Side-chain changes in a nanobody modelled against a nucleotidyl transferase domain protein

The starting design is a 120-residue nanobody that sits across a helix and a strand of its target, a polymerase nucleotidyl transferase domain-containing protein from Acidobacteriota. All structures and effects on binding described here are computed predictions, not measurements.

Target sequence: MRPEIESKRERIAEICRKYHVRRLAVFGSAVRSDFDPKHSDIDLLLELGSTLETRAEDYFGFTREVEELFGRDVDIVESGAVKNRIVREEIDRTKVLLYAA

Starting nanobody: QVQLVESGGGLVQAGGSLRLSCAASGSGISVLYAGWYRQAPGKQREVVATSADRGGTYYADSVKGRFTISRDNDKNTVDLQMNNLKPEDTADYYCRASISTAITPSRNYWGQGTQVTVSS

Predicted starting complex, target first:
């Protein structure tokens, strides 16, 4: 796992509680120790515990604060929404839990 | 390549109406979450309305009863009907959406913005 993600676990947990996140995991290149100075994206697997009425605002608020925390864009995949088998298999192979409510 | 394009902004007198439209380009895309945000000069960007593909809608208190967000998943559009406009609604309006394709996970996108000016 990249050190910049690991060092921010406590702040990530605060953001997760604020936006009603049930589970959050990191996957893909952010889990690997590969060095790529041009690689900018962090891939997150998100499970929200929000009500249906609040889901969109929690999703966008979570995204905004996590992007502010890391100073870059993040790619978010919501649990249960992944239809592409190749993407699903990579997530399952590489995911590392960051937060669970 | 996925892109959001807003339209429908302009100058309108107080009490008038405008309809903003946000079109997501691309074949085989799914719009999961969408929303309209606004930023007045010298202020922070704020949420106006949001909609989830399989969920409810949210409206900021300042626009409830006057604005309506709607989605067309066949056209991949997200519209904001703005009625009874007030000078304090003057701002740049931005569409935001979370969009996935058959081969990519969802990403968040912003439109370039469309300006709404409400004169008294």
């Amino acid at each position: 796992m990249r050190p910049e993600i690991e060092s921010k676990r406590e702040r990530i947990a605060e953001i997760c509680r604020k936006y009603h996140v049930r589970r959050l995991a990191v996957f893909g290149s952010a889990v690997r120790s590969d060095f790529d100075p041009k690689h900018s994206d962090i891939d997150l697997l998100l499970e929200l515990g929000s009500t249906l009425e609040t889901r969109a605002e929690d999703y966008f608020g979570f995204t905004r604060e996590v992007e502010e925390l890391f100073g870059r864009d993040v790619d978010i995949v919501e649990s249960g929404a992944v239809k592409n088998r190749i993407v699903r298999e990579e997530i399952d192979r590489t995911k590392v839990l960051l937060y669970a409510a | 390549q996925v892109q959001l394009v807003e339209s429908g902004g302009g100058l309108v007198q107080a009490g008038g109406s405008l309809r903003l439209s946000c079109a997501a380009s691309g074949s085989g895309i799914s719009v999961l979450y969408a929303g309209w945000y606004r930023q007045a000069p010298g202020k922070q960007r704020e949420v106006v309305a949001t909609s989830a593909d399989r969920g409810g809608t949210y409206y900021a208190d300042s626009v409830k009863g006057r604005f309506t967000i709607s989605r067309d998943n066949d056209k991949n559009t997200v519209d904001l009907q703005m009625n009874n406009l007030k000078p304090e609604d003057t701002a740049d309006y931005y569409c935001r959406a979370s969009i996935s394709t058959a081969i990519t996970p969802s990403r968040n996108y912003w439109g370039q913005g469309t300006q709404v000016t409400v004169s008294s």

Residues are numbered sequentially along each chain, not by an antibody scheme. Binder Y33, in CDR1, lies against the target helix that carries R55, A56, Y59 and F60, with CDR2 near the start of that helix. CDR3 reaches from target Y59 and E67 across to the strand running from D75 to E78. Each mutant is made from, and compared with, the best design so far, called the parent sequence.

The first mutant combines A52L and G56N in CDR2, where A52 grazes target A56 and G56 shares a backbone hydrogen bond with target L52. This variant shows reduced predicted binding. No reliable pose emerges, perhaps because one of the larger side chains crowds the loop's approach to the helix.

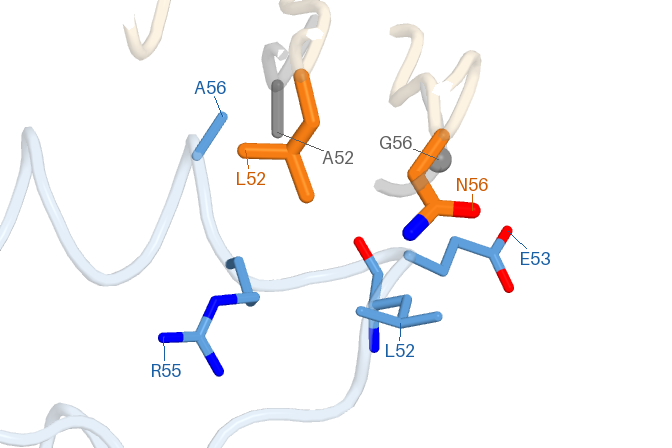
A52L and G56N laid onto the parent pose near target L52, E53, R55 and A56, with old side chains gray, new ones orange and target residues blue. Only one of the repeated predictions is pictured each time, with dashes for its possible hydrogen bonds; only those that persist from model to model count as bonds in the text.

G28V alters a CDR1 residue with no consistent target contact, while A102V alters a CDR3 residue whose backbone hydrogen-bonds to target N84. Predicted recognition of the target is about equal to that of the parent sequence. Neither valine engages the target, and the bond to N84 appears dispensable. The parent sequence is retained.

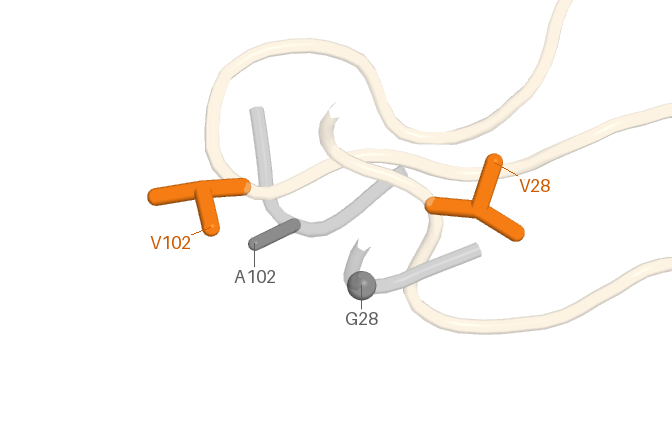
G28V and A102V, with no target residue near enough to be drawn.

S98G and R107A both fall in CDR3. S98 rests against target Y59 and hydrogen-bonds to it, and R107 forms salt bridges with target D41 and D75. Following these changes, the nanobody is expected to bind more weakly. Its placement becomes uncertain, plausibly because two polar anchors are removed at once, though their shares cannot be separated.

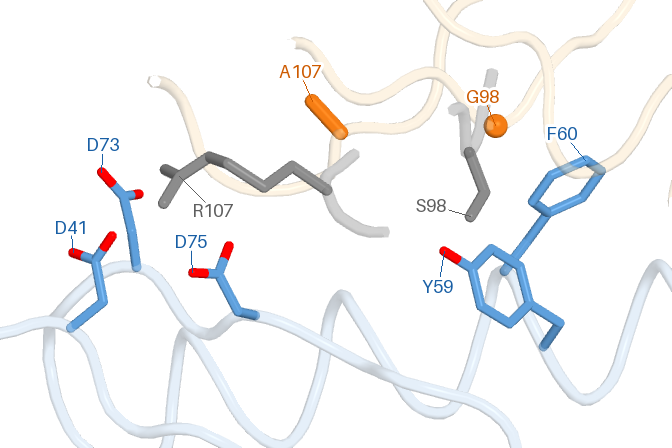
S98G and R107A with target D41, Y59, F60, D73 and D75.

R54G and I103L replace peripheral residues, R54 brushing target L52 and I103 brushing target N84 and V87. The computed effect on binding is neutral, and neither is kept. G54 makes no lasting contact and L103 only skims V87, suggesting that these side chains contribute little here.

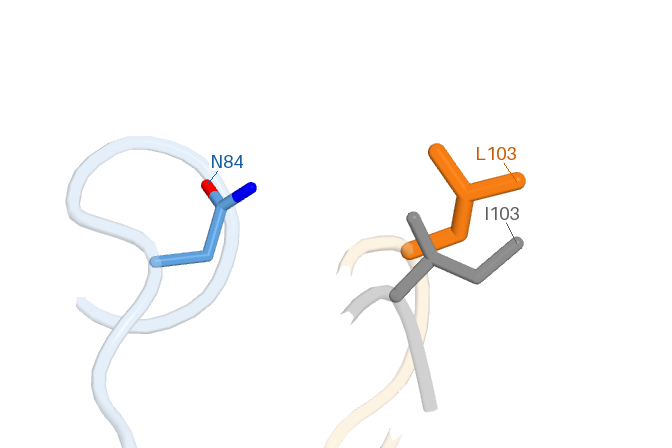
I103L beside target N84.

Y33L is paired with G55R. Y33 hydrogen-bonds to target R55 and E78 and also lies against A56, Y59 and F60, whereas G55 only just reaches target L52. The variant shows reduced binding in the model, with no dependable pose. Leucine lacks tyrosine's hydroxyl and broad ring, a likely cause, although the added arginine near target R55 could also be responsible.

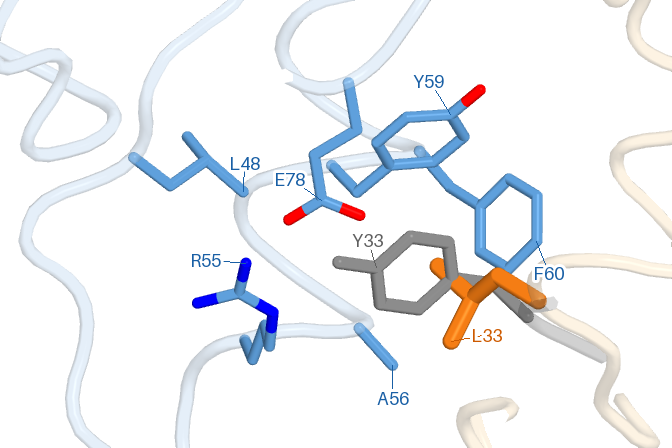
Y33L among target L48, R55, A56, Y59, F60 and E78.

T50S and Y58G shrink two CDR2 residues in light contact with the helix, T50 at target A56, E57 and F60, and Y58 at target E53 and E57. Predicted recognition is greatly improved, and this mutant becomes the parent sequence. S50 now settles against target A56 and F60, binder Y37 meets F60, and binder A52 meets A56. Binder N108 also gains a hydrogen bond to the backbone of target V74. A few contacts go, including that of binder R96 with F60, but removing bulk seems to let the helix seat more closely.

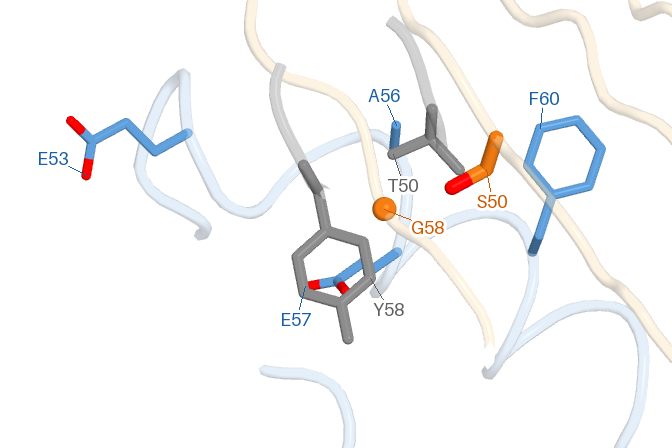
T50S and Y58G facing target E53, A56, E57 and F60.

Y33T replaces the tyrosine bonded to target R55 and E78, and the accompanying S106R replaces a CDR3 serine bonded to the backbone of target I76. Following these changes, modelled binding is much weaker. No clear pose is found, and either change could be at fault, since each removes a hydrogen-bonding partner of the target strand.

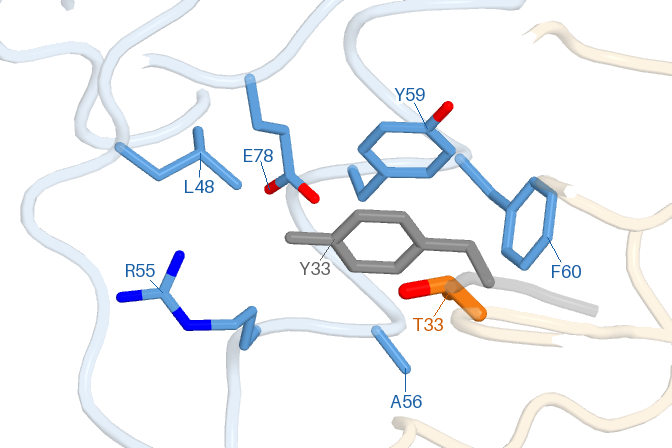
Y33T with target L48, R55, A56, Y59, F60 and E78.

A52D, made alone, changes the alanine resting on target A56. The predicted effect on binding is positive, and the change is carried forward. D52 keeps that contact and adds a salt bridge to target R55, although the backbone bond from binder G56 to target L52 is lost. A short acid probably suits this site because it pairs with the arginine while adding little bulk.

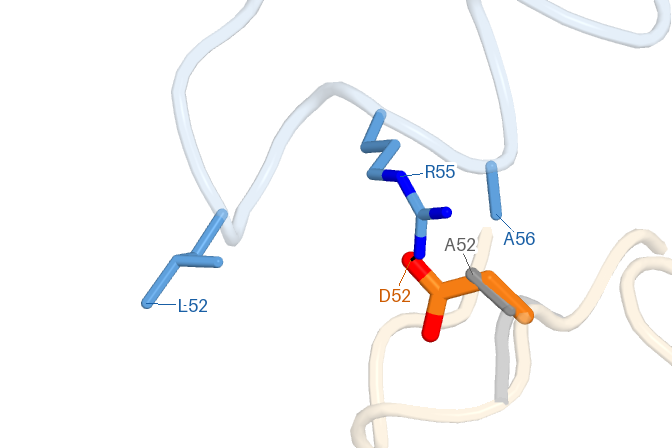
A52D beside target L52, R55 and A56.

R54Y and R107Y exchange two arginines for tyrosines. R54 lies against the like-charged target R55, and R107 hydrogen-bonds to target H39 and forms a salt bridge with D75. The variant shows essentially unchanged predicted binding and is not kept. Y54 contacts target L52 and R55, while Y107 spreads over target R32, H39, D75 and V77. Added surface contact and relief of repulsion may offset the lost salt bridge.

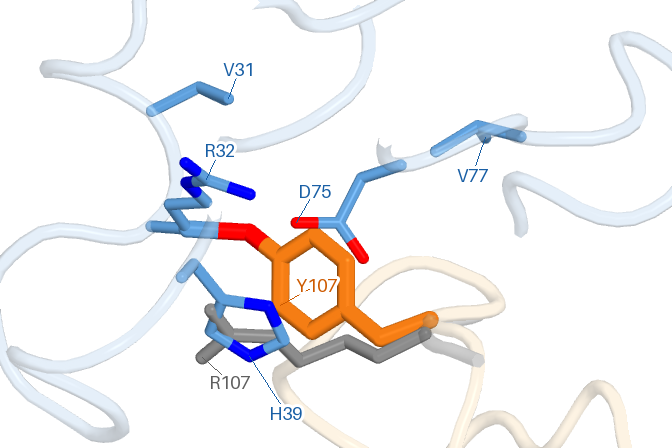
R107Y with target V31, R32, H39, D75 and V77.

S50I enlarges the serine that touches target A56 and F60. Computed recognition is about level with the parent sequence, which stays in place. Isoleucine keeps both contacts and reaches target E57, but binder V47 loses touch with target F60 and R64. The position evidently need not be very small.

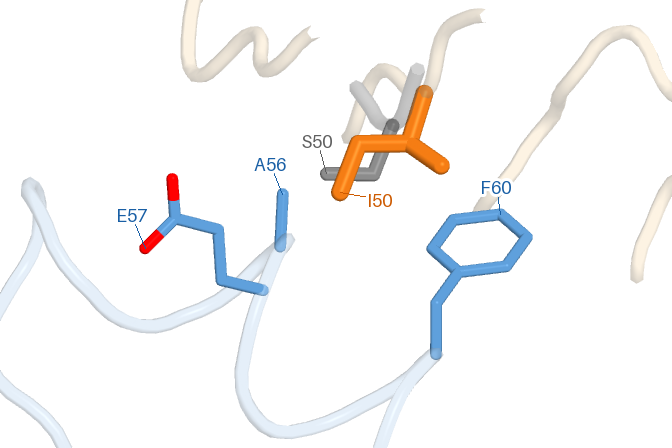
S50I against target A56, E57 and F60.

Y59D changes the binder's own Y59, a CDR2 residue that grazes target E57. Following this change, the nanobody is predicted to bind about as strongly as before, and the tyrosine is retained. The aspartate sits near the like-charged E57 at no evident cost, perhaps because this edge is open to solvent.

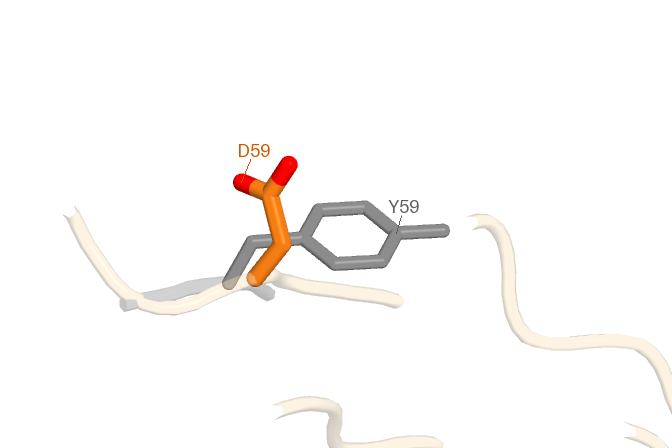
Binder Y59D, with no target residue near enough to be drawn.

S98T and A102P alter CDR3, where S98 now simply leans on target Y59 and A102 lightly touches target N84. The modelled effect on binding is positive, and both changes enter the parent sequence. T98 keeps the contact with Y59 and restores a hydrogen bond to it, while P102 makes no regular target contact. Threonine may hold its hydroxyl in place better and proline may stiffen the loop, but neither is tested alone.

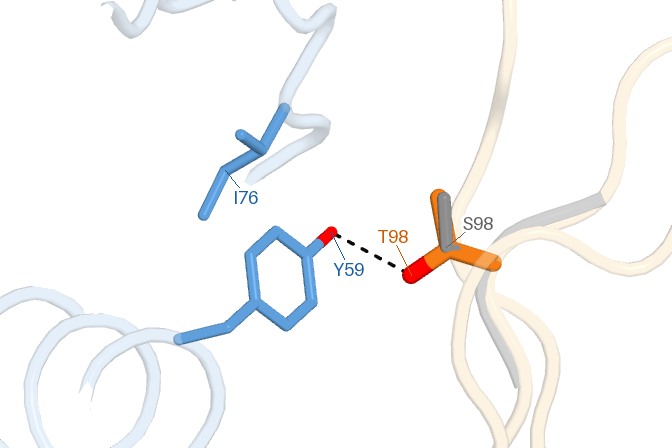
S98T near target Y59 and I76.

D52E lengthens the acid that pairs with target R55, and R54D reverses the charge of the arginine lying against that same residue. The variant shows sharply reduced predicted binding and has no trustworthy pose. Although both acids could in principle attract R55, glutamate may overshoot it, or the clustered negative charges may disturb CDR2.

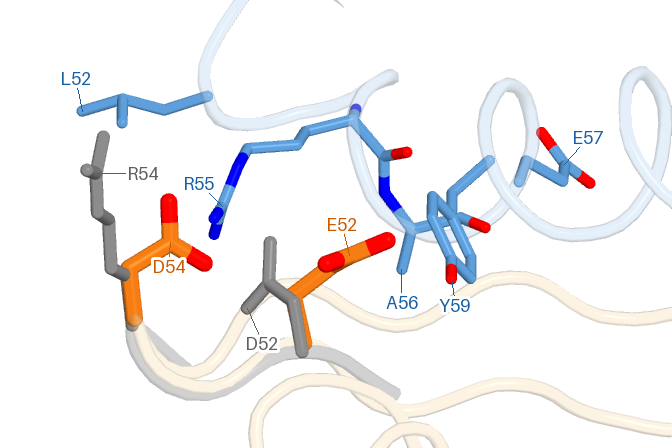
D52E and R54D laid onto the parent pose near target L52, R55, A56, E57 and Y59.

G58Y returns the original tyrosine to a position where glycine only skims target E57. Predicted recognition is far poorer than in the parent sequence. The ring presses on E57, while binder S50 loses target A56 and binder V47 loses target R64. Bulk here appears to hold the helix away, which suggests that Y58G supplied much of the earlier gain.

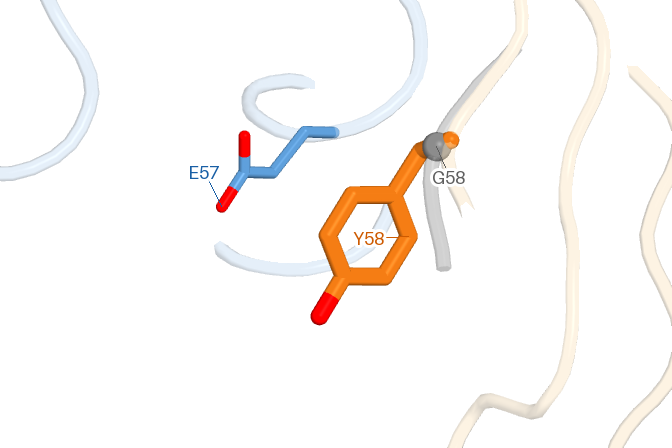
G58Y beside target E57.

Y33D and A34W change adjacent CDR1 residues, the tyrosine that spans target R55, Y59, F60 and E78, and an alanine in slight contact with F60. Following these changes, binding is expected to be much weaker. The model cannot place the nanobody with confidence. Aspartate would strip away the ring and bring a like charge toward E78, and tryptophan may not fit in alanine's place.

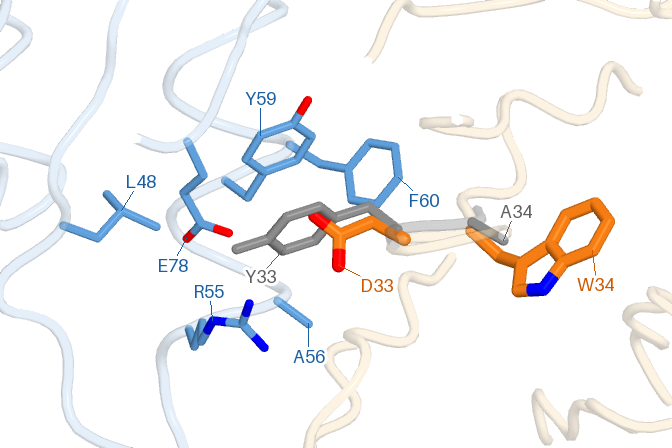
Y33D and A34W laid onto the parent pose near target L48, R55, A56, Y59, F60 and E78.

S106R, now on its own, replaces the serine bonded to the backbone of target I76. The computed effect on binding is strongly negative. Arginine forms a salt bridge with target E78 but gives up the backbone bond, suggesting that a close fit to the strand matters more than the extra charge pair. This change could therefore account for the earlier loss seen alongside Y33T.

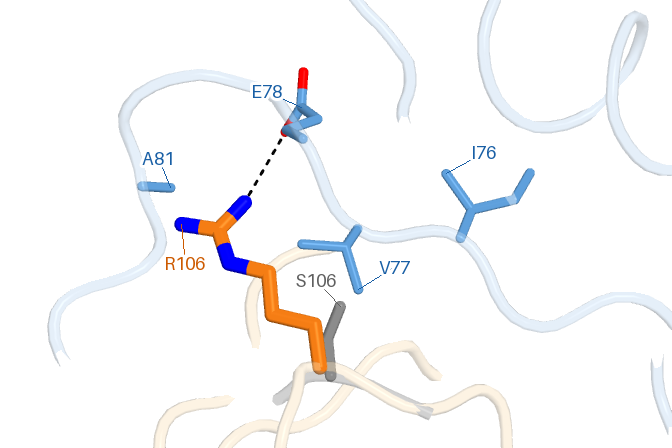
S106R with target I76, V77, E78 and A81.

The best design overall carries T50S, A52D, Y58G, S98T and A102P. It is predicted to bind far better than the starting design, through a confidently modelled interface.

Final nanobody: QVQLVESGGGLVQAGGSLRLSCAASGSGISVLYAGWYRQAPGKQREVVASSDDRGGTGYADSVKGRFTISRDNDKNTVDLQMNNLKPEDTADYYCRATISTPITPSRNYWGQGTQVTVSS

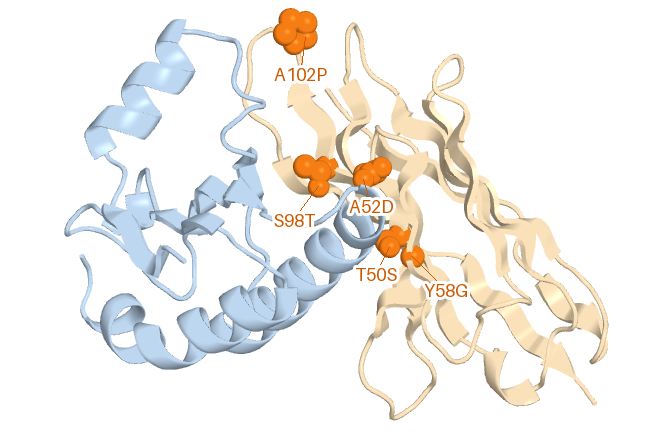
The final complex, with the target pale blue, the binder pale orange and side chains that differ from the start as orange spheres.

On the target helix, the predictions favor a tyrosine at binder position 33, covering target Y59 and F60 and hydrogen-bonding to R55 and E78, although it is never replaced in isolation. They favor a short acid at binder 52, which joins binder D53 in pairing with target R55, and glycine at 58, apparently letting binder Y37, V47 and S50 gather around target F60. In CDR3, the preferred design pairs R96 with target E67, offers the hydroxyl of T98 to target Y59, and uses the small polar S106 and N108 to bond to the target backbone at I76 and V74. Binder 107 accommodates arginine or tyrosine against target D75, and positions 50, 54, 59 and 102 allow some variety. The changes to avoid are a bulky ring at 58, a long basic side chain at 106 and, less certainly, loss of the tyrosine at 33 or larger residues at 52.